The target was a DUF5667 domain-containing protein from the Microgenomates group, or possibly one domain of it. Its binding site was a helical surface of hydrophobic side chains bordered by lysines and arginines. The starting design was an 86-residue, three-helix minibinder. All structures came from modelling, and every effect on binding was predicted from those models rather than measured.

Target sequence: MSLGVSSALATENASPSPKTRIREKAEERLEKQQEKREEISDRKSVNLEKHCTAIQSGFTNIISRINSRIEKQKAEGRDATIASQHVASAQTALDSAVSLCKQSVAKFDSVPANSWATQKSIIQEARLLAKQAHDQFVAARKSVVAAIRALNTTRKDNKTNTTEGEK

Starting design: MEEDEEFKELKKEALEFKENVSFKYNLHGIKNLLEELEKFEEFSDEELDEFFDKLAEVESSWYEEFDEFYDELYEELEELEKKKKS

Computed backbone of the complex, before any changes:
Amino acid sequence: MSLGVSSALATENASPSPKTRIREKAEERLEKQQEKREEISDRKSVNLEKHCTAIQSGFTNIISRINSRIEKQKAEGRDATIASQHVASAQTALDSAVSLCKQSVAKFDSVPANSWATQKSIIQEARLLAKQAHDQFVAARKSVVAAIRALNTTRKDNKTNTTEGEK
Amino acid sequence: MEEDEEFKELKKEALEFKENVSFKYNLHGIKNLLEELEKFEEFSDEELDEFFDKLAEVESSWYEEFDEFYDELYEELEELEKKKKS
Repeated sequence: MSLGVSSALATENASPSPKTRIREKAEERLEKQQEKREEISDRKSVNLEKHCTAIQSGFTNIISRINSRIEKQKAEGRDATIASQHVASAQTALDSAVSLCKQSVAKFDSVPANSWATQKSIIQEARLLAKQAHDQFVAARKSVVAAIRALNTTRKDNKTNTTEGEK
Repeated sequence: MEEDEEFKELKKEALEFKENVSFKYNLHGIKNLLEELEKFEEFSDEELDEFFDKLAEVESSWYEEFDEFYDELYEELEELEKKKKS
């Protein structure tokens, strides 16, 4: 019969819920709300990790396609050294970005069950890791761009020789 | 066992993150564009610019999701800290 021990739905006093998170002021049930907010935070972190793997998959596909083109140019006797260097840089940046992204999510998951107020620095550290991951995704994109442009430069030299006939 | 209102809100928020259609479709569109690259063996300069702009949009959208999520949690912790001290 102690409703305060079970999920405490009767004690939430939720008005007909606006879609925003319920804000409660000066309520005696602060500890229980902290536990519920932690449950919400844990579920949101699963979605954040899916974002890490989704962007990783996209960059991985991009790098795979560039490597396939590099192997074709090598088989044609062309020098793909510059493109290969840029792809290696892209892979390094991607690996770093994914690691930082997952570290950011893991920092969020490490917050103790009943102490959001004492964990503000952990959340700010997770935010910094996400920013660092973003910087590395940007670096990976710039390296992908440089690799593709290097391949196109070699292609342009062949296209000039090839297109003297027609379009 | 029945879901409480807080669990229903958590599930709704998780579904909204999972169903970020614009982010997923933009990333899938970039993959499709690269598959066409192997077919034609080169991009025009305009195709490369479009590809890079879309990738930059995906990167920005990705970062905004993380930044907003952490900012909301930080604000909630500050509100809880204020209530605890008053």

Each variant carried several swaps in the binder and was compared with the baseline, the best design up to that point, so no outcome could be assigned to a single swap.

The first variant combined K11R and L34D. In helix 1, Lys11 had no lasting contact, while Leu34 in helix 2 lay against the target's Ile62 and Arg65. Relative to the starting design, the variant was predicted to bind better, and it became the baseline. Asp34 only grazed the target's Asn61, and Arg11 sat near the like-charged target Arg43. Neither explained the gain, but the binder shifted and its Leu37 took over the contacts with Ile62 and Arg65.

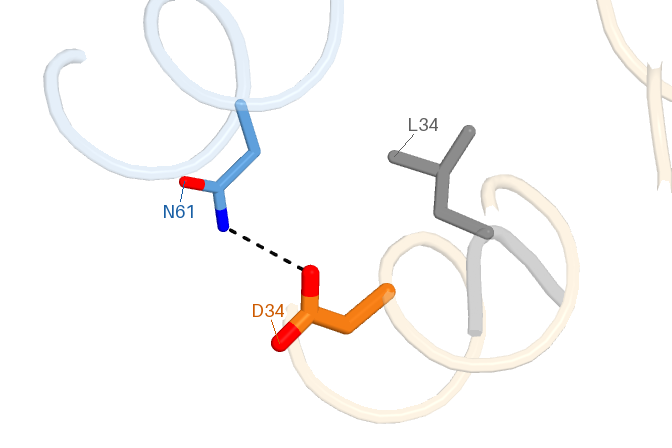
L34D near target Asn61, with the old binder laid onto the new pose (old side chain gray, new orange, target residues blue). Each close-up shows one of several predicted models, with close polar atoms joined by dashes; only those that persist from model to model count as bonds in the text.

F52I and L73F both fell in helix 3, where Phe52 had touched the target's Val145, Ile148 and Arg149, and Leu73 its Phe108 and Ile123. With these applied, predicted binding was enhanced, and both were carried forward. In a shifted pose, Ile52 retained only Val145, whereas Phe73 kept the leucine's partners. The larger ring may have filled that hydrophobic patch more fully.

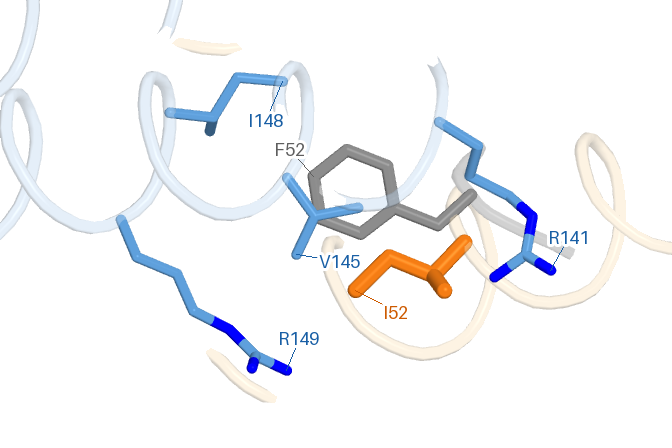
F52I with target Arg141, Val145, Ile148 and Arg149.

Next came E19I, F23Y and E59A. Loop residue Glu19 had brushed the target's Lys44 and Asn47, and Phe23 in helix 2 had rested on its Leu48 and His51. Glu59 in helix 3 had lain against target Phe59 and Phe137 and formed a salt bridge with Arg141. Affinity was estimated to be far lower than the baseline's, and the swaps were dropped. The variant could not be placed reliably on the target. Losing the salt bridge was one plausible cause, since alanine has neither charge nor reach.

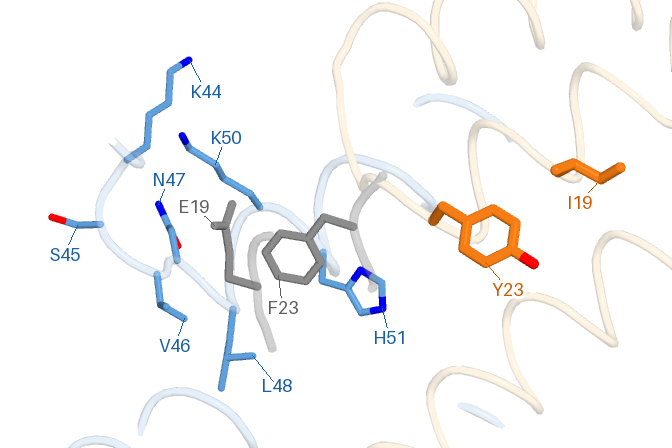
F23Y and E19I laid onto the earlier pose, near target Lys44, Asn47, Leu48 and His51.

F23L, K24D and D34L all altered helix 2. Phe23 had contacted the target's Leu48 and His51, Lys24 had no regular partner, and Asp34 had by then paired with target Arg65. Together the swaps were predicted to boost binding, and they entered the baseline. Leu23 met the target's Lys50 and His51, while Asp24 stayed free. The restored Leu34 covered target Asn61, Ile62 and Arg65, hydrogen-bonding to the last through its backbone. Since both removing and restoring this leucine had accompanied predicted gains, its value may have depended on the other swaps.

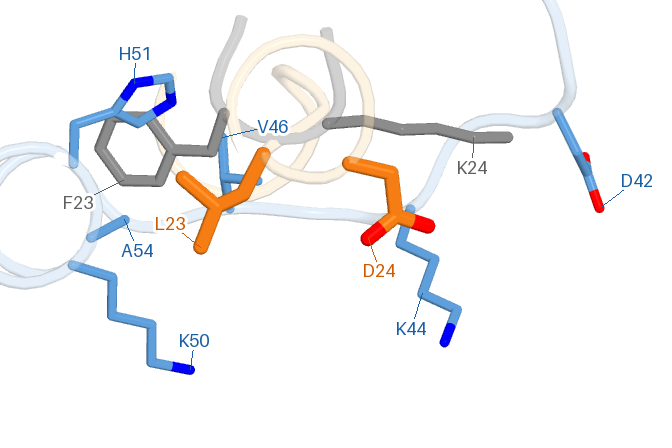
F23L and K24D near target Lys50, His51 and Ala54, with the old binder laid onto the new pose.

Y25K, I52F and Y74E followed. Tyr25 in helix 2 had no persistent contact, Ile52 had touched the target's Val145, and Tyr74 in helix 3 had spanned its Lys120, Ile123 and Gln124. This variant was predicted to bind worse than the baseline and was set aside. Lys25 remained unengaged, and Phe52 reached target Arg141, Lys142 and Val145. Glu74 kept Ile123, hydrogen-bonded to Gln124 and paired with target Arg127, but the binder's Glu81 lost its salt bridge to Lys120. The new polar contacts may not have repaid the loss of a broad aromatic surface.

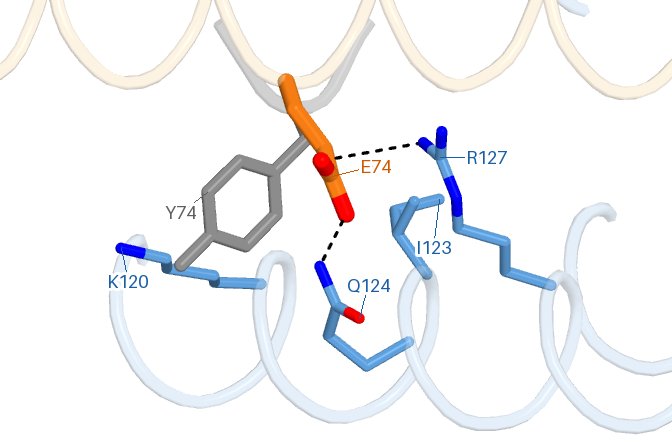
Y74E with target Lys120, Ile123, Gln124 and Arg127.

Another variant introduced F7M, E13H and F51E. In helix 1, Phe7 had leaned on the target's Val111, Ala113 and Gln119, and Glu13 had no stable partner. Phe51 in helix 3 had touched target Ile148. Modelled binding was much reduced, and the baseline stood. No dependable pose emerged, but putting a carboxylate where a ring had met isoleucine was a likely liability, because burying an unpaired charge is costly.

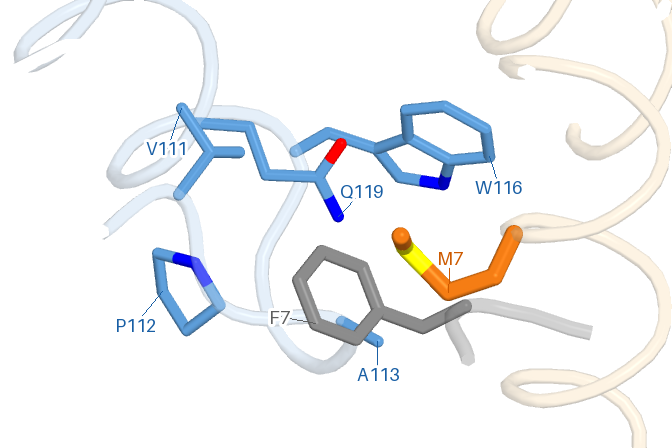
F7M with target Val111, Ala113 and Gln119.

L15V and F40W replaced Leu15 in helix 1, which had just reached the target's Phe108, and loop residue Phe40, which had rested on its Arg69, Ile148 and Leu151. Affinity was estimated to be close to that of the baseline, which was retained. The pose shifted, Val15 lost contact, and Trp40 made only a backbone hydrogen bond to Arg69. The old contacts therefore seemed dispensable or replaceable.

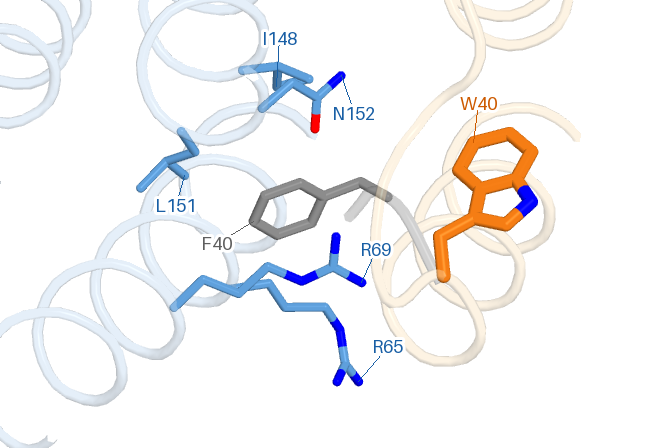
F40W with target Arg69, Ile148 and Leu151.

E68T and E79Y exchanged two helix 3 glutamates that had not engaged the target consistently. The swaps were predicted to leave binding essentially unaltered and were not kept. Neither new residue found a partner, as would be expected for positions outside the interface.

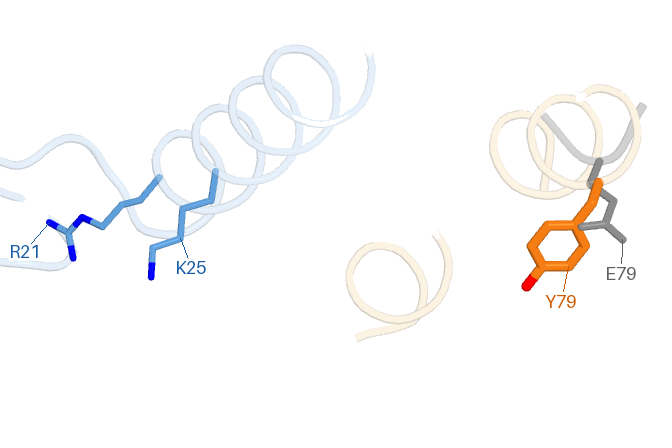
E79Y with target Arg21 and Lys25.

R11E, E19W and E78I were then tested. Arg11 had formed a salt bridge and a hydrogen bond with the target's Asp109, Glu19 had touched its Val46, and Glu78 in helix 3 had skimmed its Lys120. Relative to the baseline, the variant was predicted to bind far worse, and it was discarded. None of the new residues held a contact, and the binder moved, its Tyr74, Leu77 and Leu80 losing target Gln124, Lys120 and Trp116, respectively. Reversing the charge facing Asp109 may have helped dislodge it.

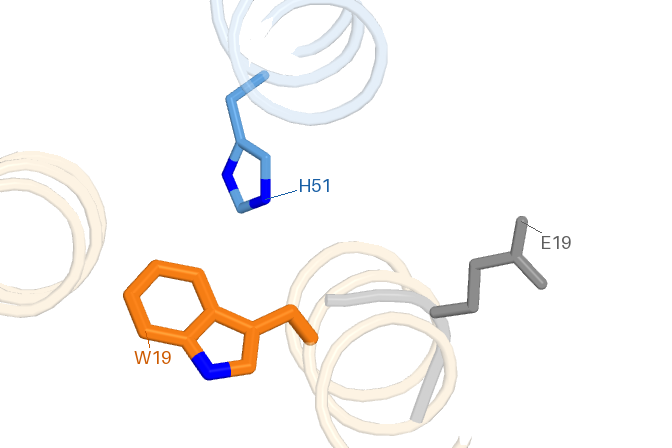
E19W with target His51, the old binder laid onto the new pose.

The next swaps were N26L, I30L and D67E. In helix 2, Asn26 had hydrogen-bonded to the target's His51 and Ile30 had sat on its Gly58, while Asp67 in helix 3 had paired with its Arg127. With these applied, computed binding was enhanced, giving a new baseline. Leu30 and Glu67 preserved the existing contacts. Leu26 lay against His51 and target Ala54, and the binder's Ser22 now hydrogen-bonded to His51. The design thus appeared to gain nonpolar contact while still satisfying the histidine.

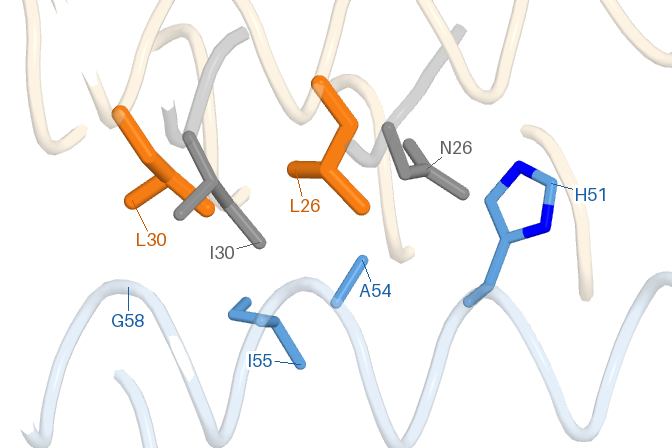
I30L and N26L with target His51, Ala54, Ile55 and Gly58.

E3F, K31N and Y63G were applied together. Glu3 in helix 1 and Lys31 in helix 2 had no lasting partners, whereas Tyr63 in helix 3 had covered the target's Ala130, Lys131 and His134. Affinity was estimated to be lower than the baseline's, and the variant was abandoned. In a shifted pose, Phe3 reached target Ala113, Asn114, Trp116 and Gln119, Asn31 stayed free, and Gly63 hardly reached His134. Glycine removed a large packing surface and tends to destabilize helices, which may have outweighed the added contacts.

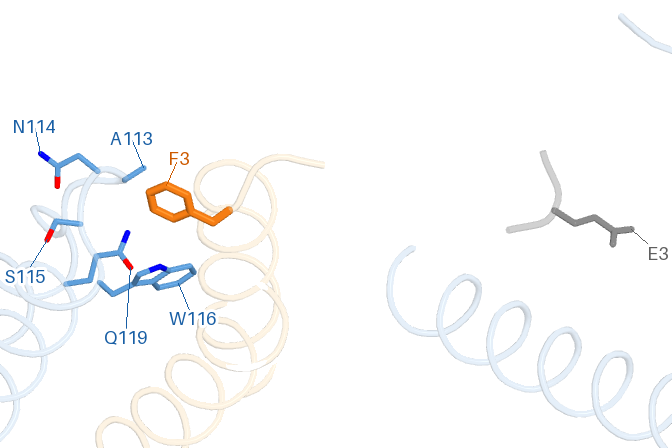
E3F with target Ala113, Asn114, Trp116 and Gln119, the old binder laid onto the new pose.

In the K18F, L27I and E59T variant, the replaced residues were Lys18, an unengaged loop residue, Leu27 of helix 2, which had touched the target's Ala54, and Glu59, the partner of its Arg141. The swaps were predicted to impair binding severely and were not adopted. As the pose moved, Phe18 found target Leu48 and His51, but Ile27 only brushed Ala54, and Thr59 made marginal contact with target Phe59, His134 and Arg141. As with alanine earlier, losing the salt bridge was a plausible cause.

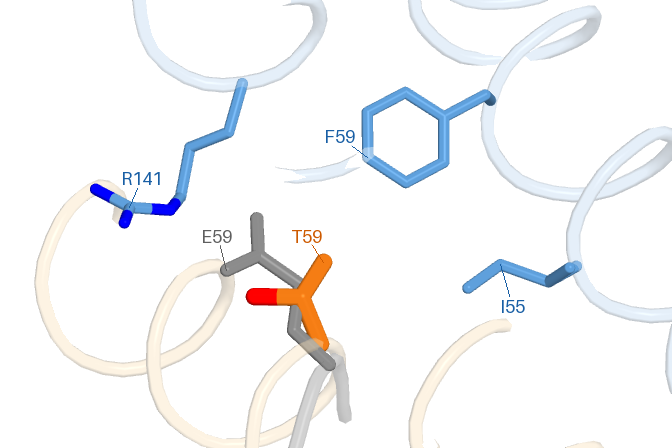
E59T with target Ile55, Phe59 and Arg141, the old binder laid onto the new pose.

S22L, L48M and W62Q came next. Ser22 had hydrogen-bonded to the target's His51. In helix 3, the binder's Leu48 had touched target Ile148 and Arg149, and Trp62 had nestled among target His51, Ile55, Cys101, Ala133, His134 and Phe137. The variant was predicted to bind far worse, leaving the baseline unchanged. It took a different pose, with Leu22 on His134, Met48 on target Arg69 and Asn152, and Gln62 grazing Arg141. A polar amide was probably ill suited to the largely hydrophobic pocket that tryptophan had occupied.

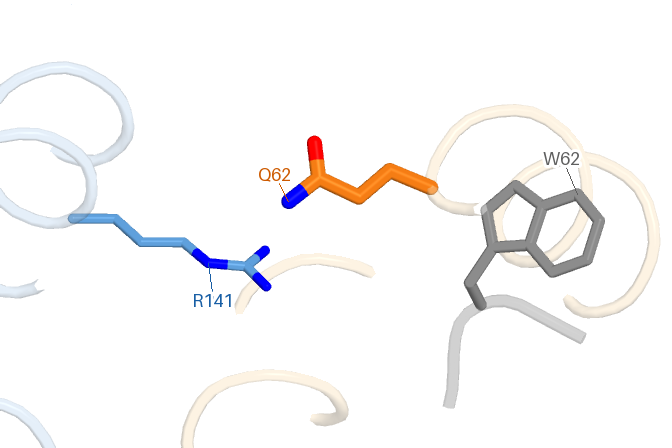
W62Q with target Arg141, the old binder laid onto the new pose.

N20D, L48I and F69L changed loop residue Asn20, which had skimmed the target's Asn47, the binder's Leu48, on target Ile148 and Arg149, and Phe69 in helix 3, on target Lys44, Leu48 and Phe108. Predicted binding was sharply reduced, and the swaps were dropped. The pose shifted, Asp20 had no partner, Ile48 kept only Ile148, and Leu69 no longer reached the target's Leu48. Poorer packing at two separate points along helix 3 may have loosened it.

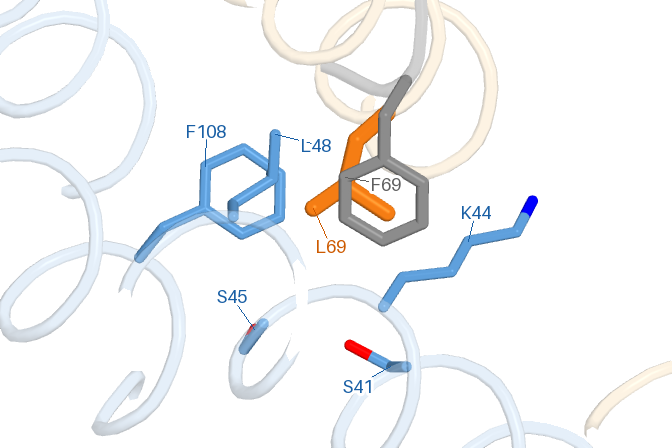
F69L with target Lys44, Leu48 and Phe108.

E3F was then combined with E35D and W62M. Neither Glu3 nor Glu35, in helix 2, had held a contact, while Trp62 had occupied the pocket between the target's His51 and Phe137. Affinity was estimated to be higher than the baseline's, and the swaps were kept. Phe3 this time touched target Ser57, Asp35 stayed free, and Met62 contacted His51, Ile55 and Phe137. Unlike glutamine, methionine is nonpolar, and its flexibility may have let it fit the pocket, although it had fewer partners than tryptophan.

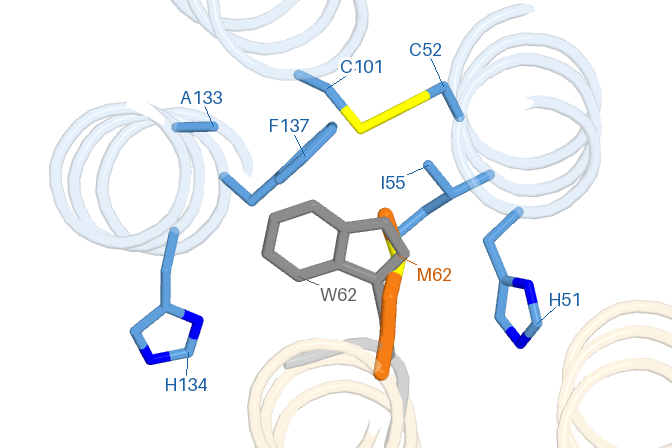
W62M with target His51, Ile55, Cys101 and Phe137.

This last variant was the best overall, with a confidently modelled interface and far better predicted binding than the starting design.

Final design: MEFDEEFKELRKEALEFKENVSLDYLLHGLKNLLDELEKFEEFSDEELDEFIDKLAEVESSMYEEFEEFYDEFYEELEELEKKKKS

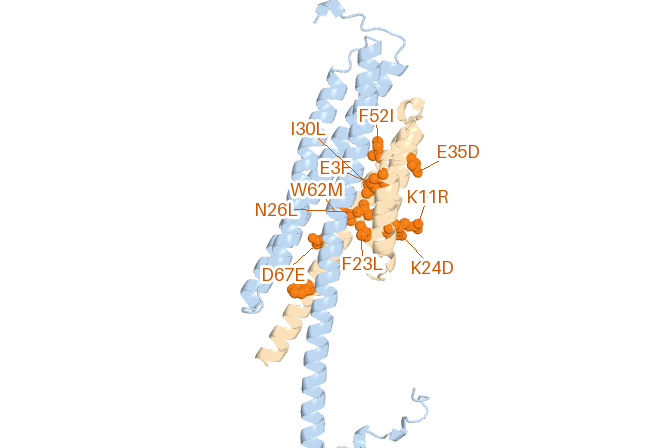
The final complex, target pale blue and binder pale orange, with side chains that differ from the start as orange spheres.

The predictions favored a long helix 3 presenting a hydrophobic stripe. The binder's Leu48, Phe51, Ile52 and Leu55 covered the target from Ile148 to Phe59, and position 62 suited methionine or tryptophan against target Ile55 and Phe137. Aromatic rings at binder positions 63, 66, 69, 70, 73 and 74 covered the surface around target Leu48, Phe108, Ile123 and Ala130, with Tyr70 also hydrogen-bonding to target Ser104. Alongside, leucines at positions 23, 26, 27, 30, 34 and 37 of helix 2 followed the target from His51 to Arg65.

The models also favored acidic side chains facing the basic rim, notably the binder's Glu59 with target Arg141, Glu67 and Asp71 with Arg127, and Glu81 with Lys120. Although no swap was tested alone, the predictions argued against neutralizing Glu59, placing polar or charged residues at binder positions 51 and 62, or giving up the rings at 63, 69 and 74. Bulk added outside the interface brought no predicted benefit.